The target is a nucleotidyltransferase domain-containing protein from the Terrabacteria group.

Target sequence: MDLRQNVIESIRTLAKRNGVCKVILFGSRARGDNSARSDIDFAASGGNVAKFALDVDEETPALLSYDVVDLDRPVRQELIQDIRRDGVVLFEQQKA

Starting antibody Fv, numbered sequentially along each chain: VH: QVQLVQSGAEVKKPGSSVKVSCKASGGIFEFRGLQISWVRQAPGQGLEWMGGIIIIFDITNYAQKFQGRVTITADESTSTAYMELSSLRSEDTAVYYCARLDVGGSLDVWGQGTTVTVSS VL: DIQMTQSPSSVSTSVGDRVTITCRASQDINNYLAWYQQKPGKAPKLLIYDADNLQSGVPSRFSGSGSGTDFTLTISTLQPEDFATYYCQQAEDYPLTFGGGTKVDIK

Folding the sequences together gives this model.
Amino acid sequence: MDLRQNVIESIRTLAKRNGVCKVILFGSRARGDNSARSDIDFAASGGNVAKFALDVDEETPALLSYDVVDLDRPVRQELIQDIRRDGVVLFEQQKA
Amino acid sequence: QVQLVQSGAEVKKPGSSVKVSCKASGGIFEFRGLQISWVRQAPGQGLEWMGGIIIIFDITNYAQKFQGRVTITADESTSTAYMELSSLRSEDTAVYYCARLDVGGSLDVWGQGTTVTVSS
Amino acid sequence: DIQMTQSPSSVSTSVGDRVTITCRASQDINNYLAWYQQKPGKAPKLLIYDADNLQSGVPSRFSGSGSGTDFTLTISTLQPEDFATYYCQQAEDYPLTFGGGTKVDIK
Repeated sequence: MDLRQNVIESIRTLAKRNGVCKVILFGSRARGDNSARSDIDFAASGGNVAKFALDVDEETPALLSYDVVDLDRPVRQELIQDIRRDGVVLFEQQKA
Repeated sequence: QVQLVQSGAEVKKPGSSVKVSCKASGGIFEFRGLQISWVRQAPGQGLEWMGGIIIIFDITNYAQKFQGRVTITADESTSTAYMELSSLRSEDTAVYYCARLDVGGSLDVWGQGTTVTVSS
Repeated sequence: DIQMTQSPSSVSTSVGDRVTITCRASQDINNYLAWYQQKPGKAPKLLIYDADNLQSGVPSRFSGSGSGTDFTLTISTLQPEDFATYYCQQAEDYPLTFGGGTKVDIK
């Protein structure tokens, strides 16, 4: 996993704030085979995932692009397999 | 290619519950990779999505109409998904299908259907 | 919820005819649209996914088109086995929703 600790801490804070139940890092950053400019891919479920995605884009440290996939919306099977293969759970809590 | 085989027909009284099973062919690894939806069809009517599950993450989504009455679960050890509908009414009489959600959010593999009849 | 309005509700037609079925979404669904065929007493069968991609094993006389809110299923030369009910389904958002169906009957 190639992700700075201050980014991880920001993600956990933003997830709690928005009632998000699960956040998974996937893609090249989870594998550690990323380039310096690779996007940072998250998958999330529970709470207000749309607002979480906006907050991540606006408030997380780094000049890189963040993508948040909402697992509460229809997701292509290939993407589920990518997350299954490479995913690292960063945050998990029970539904309120 | 996965095949989905459902439990047999049920006759139920109003107020009771029904639990329909959907067994997937193949091993536990392939089952864990599935997204299963449940769709029903009342006699002479169209198709109605009830909810679904991403099995590996145990993430469920339900149509608001069924929220609170439907529970979708999976048992990896038997490669079987379940849909339980509680507080049955006569208008719940329908054929209930499980289906694999795959490319583009399409339902590409369907079970044979389970007829549930709710009558007094 | 995204409503899918399907038309016509039925069509009487003959073997060899061209059949066109339309489906309209209440909001933009990109190309996340599927078409199904259902015969009496049977489960639906997927024909088209992502608006215009033919599912494996489906005859090439079936085609899909459209994006956004307006979609079309075309059967170029109707065969005897094509008399059935057809449904569209959107996958942009949950709940997944279906059109009301189009019954294709023999004239």

All structures and binding changes here are computed predictions, not measurements.

The first candidate is VH Q35Y in CDR-H1, where Gln35 hydrogen-bonds to target Gln77 and the Val75 backbone. It is predicted to bind far more weakly. The complex cannot be modelled reliably, perhaps because the ring is too bulky here.

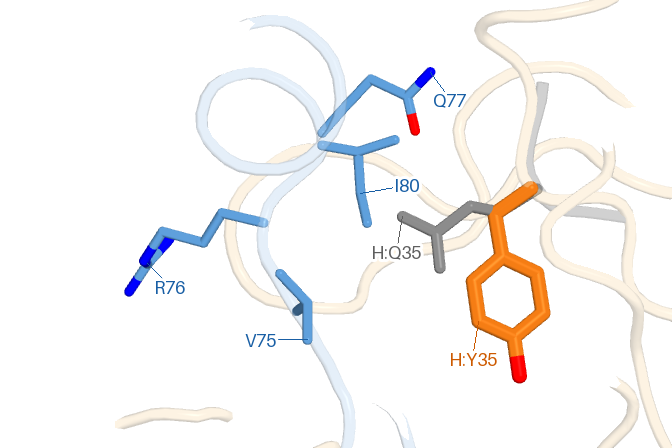
VH Q35Y near target Val75, Arg76, Gln77 and Ile80, with the old side chain gray, the new one orange and target residues blue. The close-ups each come from a single predicted structure, whose polar contacts are dashed; only those that persist from model to model count as bonds in the text.

VH I56M changes a CDR-H2 isoleucine resting against Arg84 on a target helix. Predicted binding is essentially unchanged. Methionine keeps that contact and VH Phe57 reaches target Lys22, apparently to little benefit.

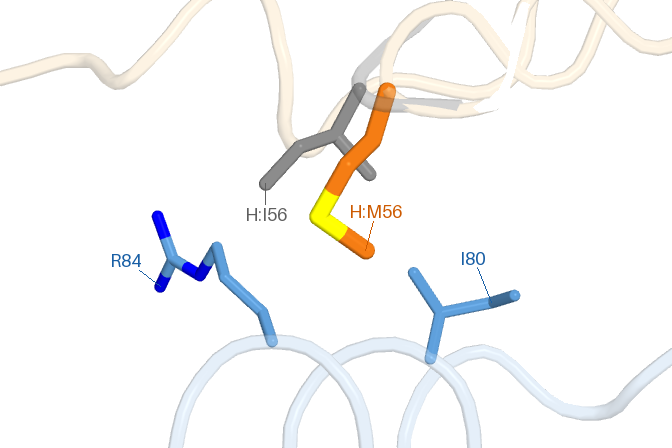
VH I56M near target Ile80 and Arg84.

VH I56V + L101I shortens the same isoleucine and alters a CDR-H3 leucine that grazes target Gln77. The pair ranks higher and becomes the reference. Both new residues keep the old contacts, leaving the gain unexplained and neither substitution individually credited.

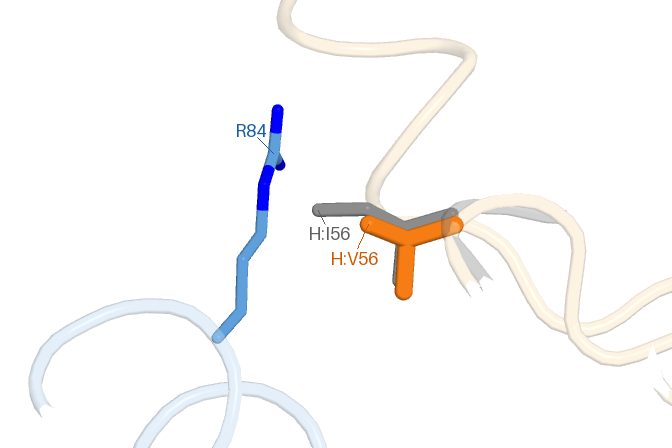
VH I56V beside target Arg84.

VH Q35R replaces the glutamine bonded to target Val75 and Gln77, which in this reference also meets Ile80. It is computed to be strongly unfavorable. Arginine retains these contacts, but VH Gly33 loses its backbone bond to target Gln81. The longer, charged side chain may displace the loop.

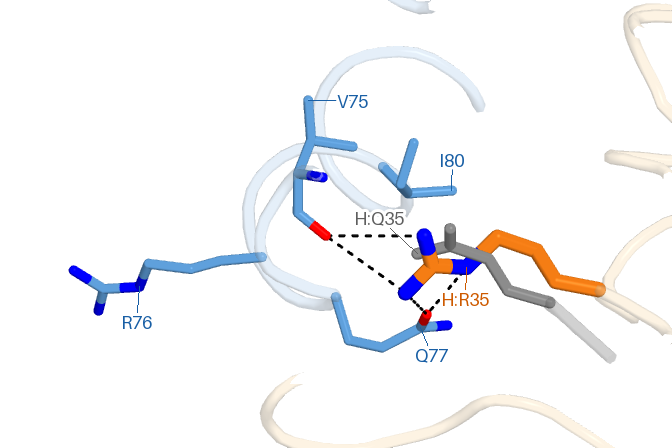
VH Q35R with target Val75, Arg76, Gln77 and Ile80.

VH G33H adds a side chain where the CDR-H1 backbone hydrogen-bonds to target Gln77 and Gln81. The candidate ranks far lower. No dependable binding arrangement emerges, suggesting that this close approach to the helix leaves no room for histidine.

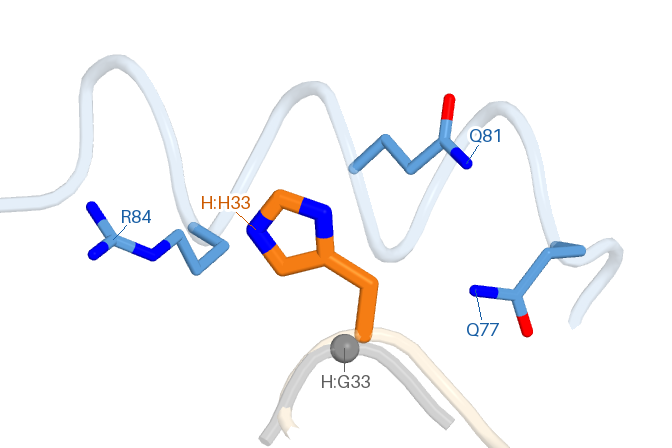
VH G33H near target Gln77, Gln81 and Arg84.

In CDR-H2, VH I59Q replaces an isoleucine lying against target Ser45 and Leu71. It is predicted to diminish binding. Glutamine still touches Leu71 and hydrogen-bonds to target Ser45 and Asp72, while target Arg84 trades its bond to the VH Phe29 backbone for a salt bridge with VH Glu30. The new bonds may not repay the cost of stripping water from an amide.

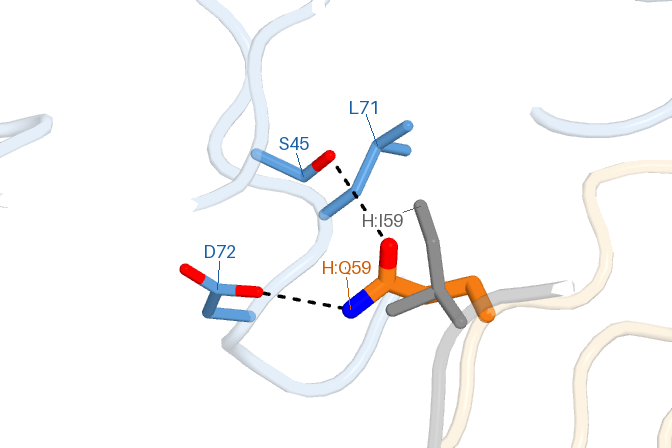
VH I59Q with target Ser45, Leu71 and Asp72.

VH I54Y + V56E alters CDR-H2 residues that contact target Ile80 and Arg84, respectively. The pair ranks lower. Tyr54 adds contact with target Leu71 and bonds to the Arg73 and Val75 backbones, and VH Glu56 and Glu30 form salt bridges with Arg84. However, VH Gln35 loses its bond to Val75, and VH Phe29 its bond to Arg84, so the new interactions may displace more useful ones.

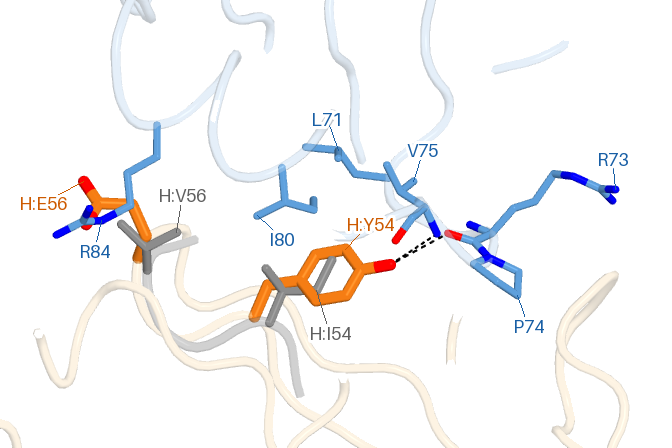
VH I54Y + V56E among target Leu71, Arg73, Val75, Ile80 and Arg84.

VH F57Y adds a hydroxyl to the CDR-H2 ring nestled among target Ile24, Leu71, Ile80 and Ile83. This is computed to be unfavorable. Tyrosine bonds to the Ile83 backbone and meets target Lys22 but leaves Leu71 and Ile80. Satisfying the hydroxyl probably draws the ring partly off the hydrophobic patch.

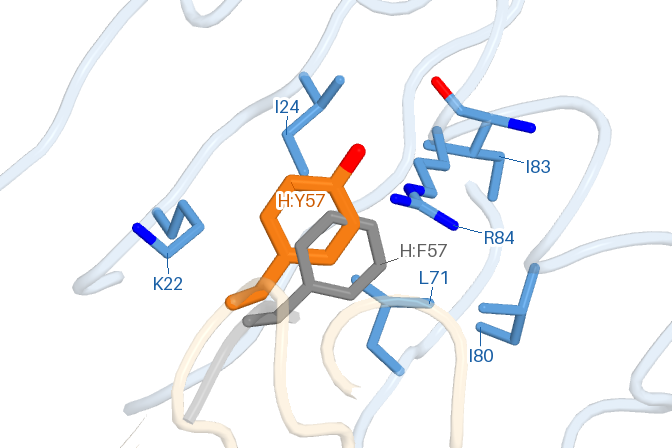
VH F57Y among target Lys22, Ile24, Leu71, Ile80 and Ile83.

VH I59L + I101V changes one isoleucine against target Ser45 and Leu71 and another skimming Gln77. The candidate is predicted to bind more weakly. The contacts persist and do not reveal which substitution is responsible.

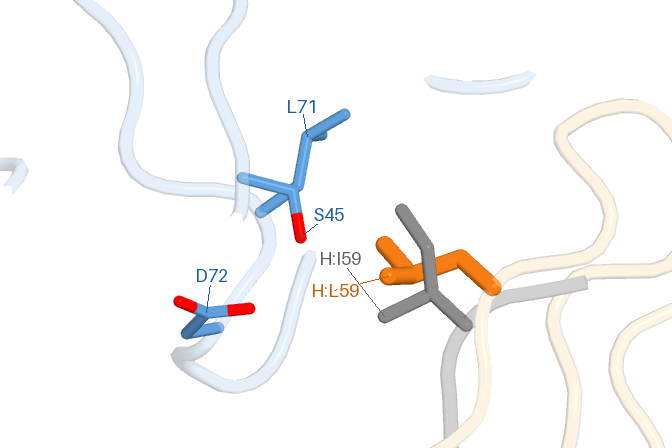
VH I59L near target Ser45, Leu71 and Asp72.

In CDR-L3, VL E92I replaces a glutamate that holds target Arg73 through a salt bridge and a backbone hydrogen bond. It is predicted to boost binding and joins the reference. Isoleucine only brushes target Arg73 and Pro74, so contacts do not explain the gain. The salt bridge from neighboring VL Asp93 to Arg73 may make the glutamate dispensable.

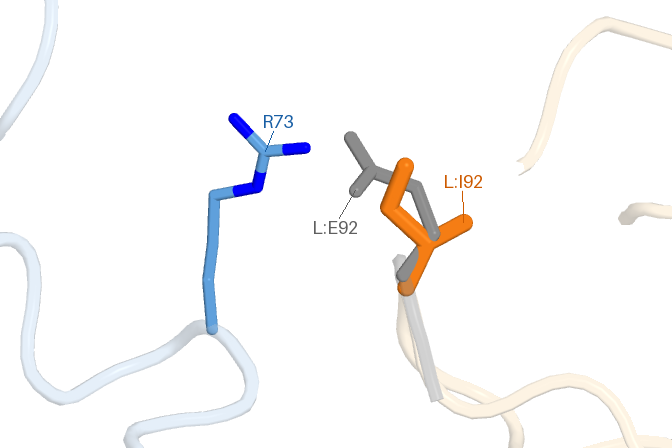
VL E92I beside target Arg73.

VH R32W + Q35M replaces a CDR-H1 arginine near the similarly charged target Arg84, along with the glutamine bonded to target Val75 and Gln77. It ranks lower. Tryptophan scarcely reaches Arg84, and methionine lies against target Gln77 and Ile80 without hydrogen bonds. VH Phe29 also loses Arg84, and VH Gly33 its bond to target Gln81. These losses plausibly outweigh any relief of repulsion.

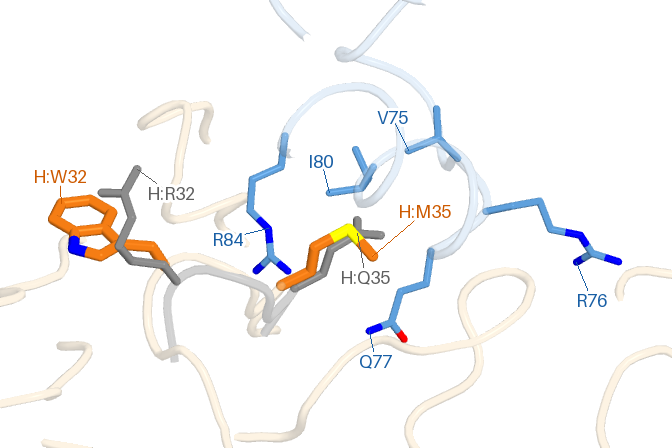
VH R32W + Q35M with target Val75, Gln77, Ile80 and Arg84.

VH G105S changes a CDR-H3 glycine that has no consistent contact with the target. The substitution is computed to be favorable and is carried forward. Serine lightly touches target Pro74, Val75 and Arg76, possibly filling a small gap or steadying CDR-H3.

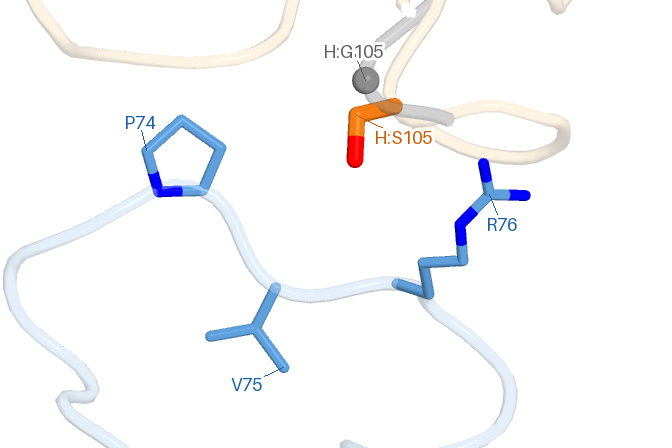
VH G105S near target Pro74, Val75 and Arg76.

VH F57L + VL Y94R replaces the phenylalanine on the hydrophobic patch and a CDR-L3 tyrosine lying along target Asp72, Arg73 and Pro74. Together they are predicted to diminish binding sharply. Leucine keeps target Ile24 and Ile83 and gains a backbone bond to Lys22, but loses Leu71 and Ile80. Arginine bonds to the target backbone from Leu71 to Arg73, while VH Asn61 loses Asp72. Either missing ring could matter.

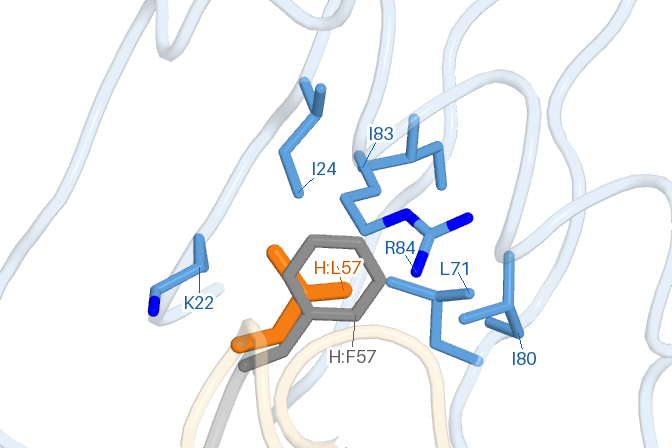
VH F57L among target Lys22, Ile24, Leu71, Ile80 and Ile83.

VH G104I enlarges a CDR-H3 glycine at the edge of target Arg76. It ranks lower. Isoleucine makes only the same faint contact, so it may restrict the loop for nothing in return.

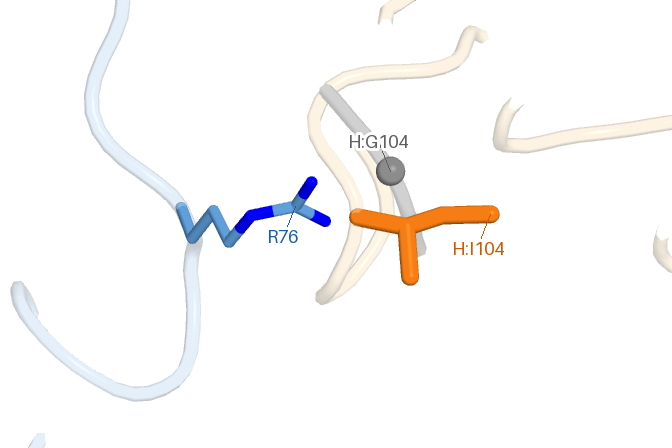
VH G104I beside target Arg76.

VH F57L alone removes the ring contacting target Ile24, Leu71, Ile80 and Ile83. It ranks about level with the reference, which keeps Phe57. Leucine shifts as before, VH Gln35 meets Ile80, and VH Ser105 bonds to the target Val75 backbone, perhaps offsetting the lost packing. This implicates VL Y94R in the earlier pair's large drop.

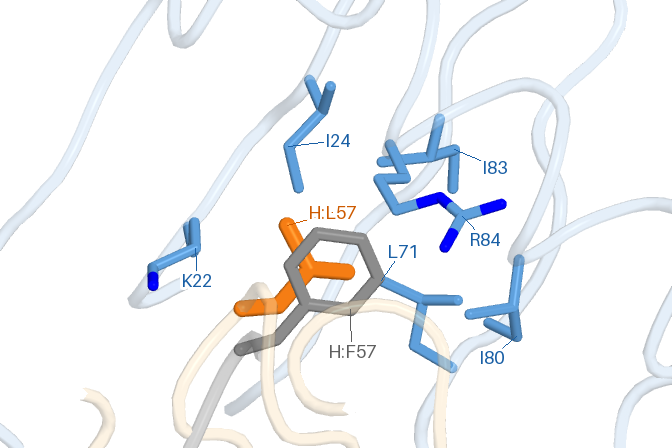
VH F57L with target Lys22, Ile24, Leu71, Ile80 and Ile83.

VH G104Q puts a polar side chain on the glycine grazing target Arg76. It is computed to be unfavorable. Glutamine makes fuller contact with Arg76, yet falls short as isoleucine does, suggesting that glycine's small size or backbone freedom matters more.

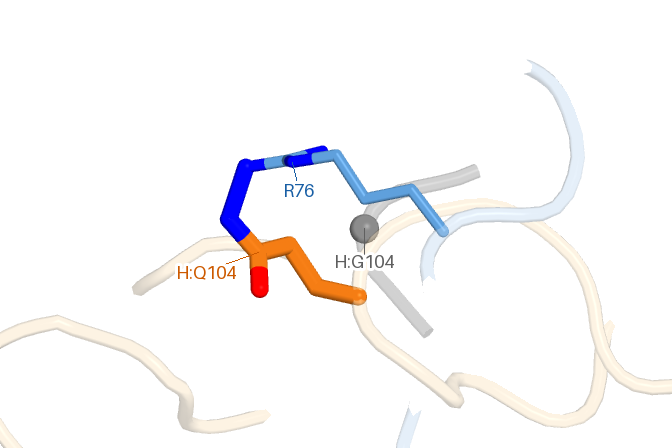
VH G104Q beside target Arg76.

VL Y94G removes the ring spanning target Asp72, Arg73 and Pro74. The candidate is predicted to bind more weakly. Only a faint contact with Pro74 remains. Taken with the arginine variant, this suggests that the target loop prefers a broad aromatic surface.

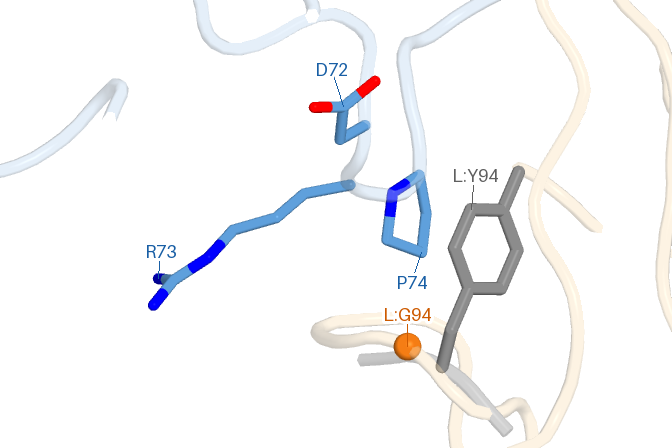
VL Y94G near target Asp72, Arg73 and Pro74.

VH Q35E puts an acid in place of the amide bonded to target Val75 and Gln77. It ranks lower. Glutamate keeps the Gln77 bond but loses the one to the Val75 backbone, probably because a carboxylate cannot donate a hydrogen to a carbonyl.

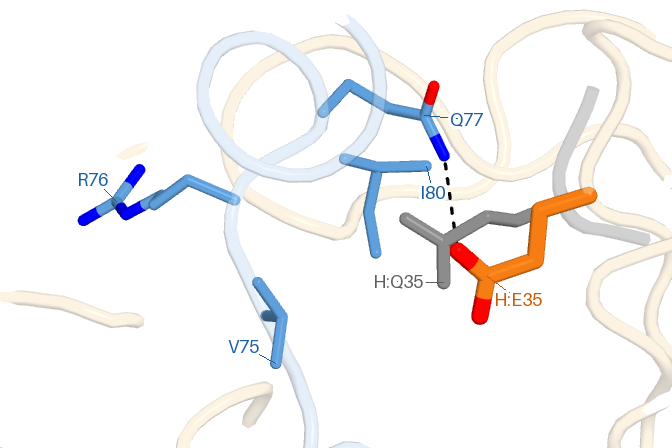
VH Q35E with target Val75, Arg76, Gln77 and Ile80.

The best design overall carries VH I56V + L101I + G105S and VL E92I. It ranks far higher than the start, and its interface is predicted with confidence.

Final sequence: VH: QVQLVQSGAEVKKPGSSVKVSCKASGGIFEFRGLQISWVRQAPGQGLEWMGGIIIVFDITNYAQKFQGRVTITADESTSTAYMELSSLRSEDTAVYYCARIDVGSSLDVWGQGTTVTVSS VL: DIQMTQSPSSVSTSVGDRVTITCRASQDINNYLAWYQQKPGKAPKLLIYDADNLQSGVPSRFSGSGSGTDFTLTISTLQPEDFATYYCQQAIDYPLTFGGGTKVDIK

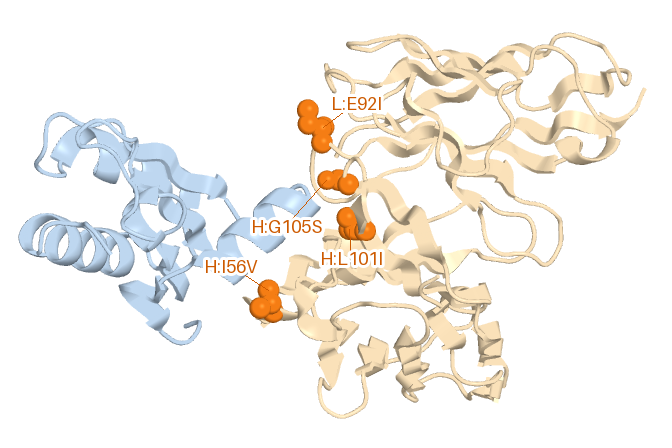
The final complex, with the target pale blue, the binder pale orange and side chains that differ from the start as orange spheres.

Against this target, the predictions favor a nonpolar CDR-H2 face. VH Phe57 covers target Ile24, Leu71, Ile80 and Ile83, with leucine a comparable alternative. It is flanked by VH Ile54 and Ile59, while VH Val56 rests on target Arg84. In CDR-H1, they favor VH Gly33 for a close backbone approach to target Gln77 and Gln81, and the neutral amide of VH Gln35 to bridge target Val75 and Gln77.

Along the target loop from Asp72 to Arg76, the preferred partners are aromatic VL Tyr94, flexible VH Gly104 and small VH Ser105. Acidic VL Asp50 and Asp93 pair with target Arg76 and Arg73, respectively, whereas VL position 92 does better with isoleucine than glutamate. The predictions argue against bulk at VH positions 33, 35 and 104, and against polar substitutions that gain hydrogen bonds at the expense of hydrophobic packing or existing backbone bonds.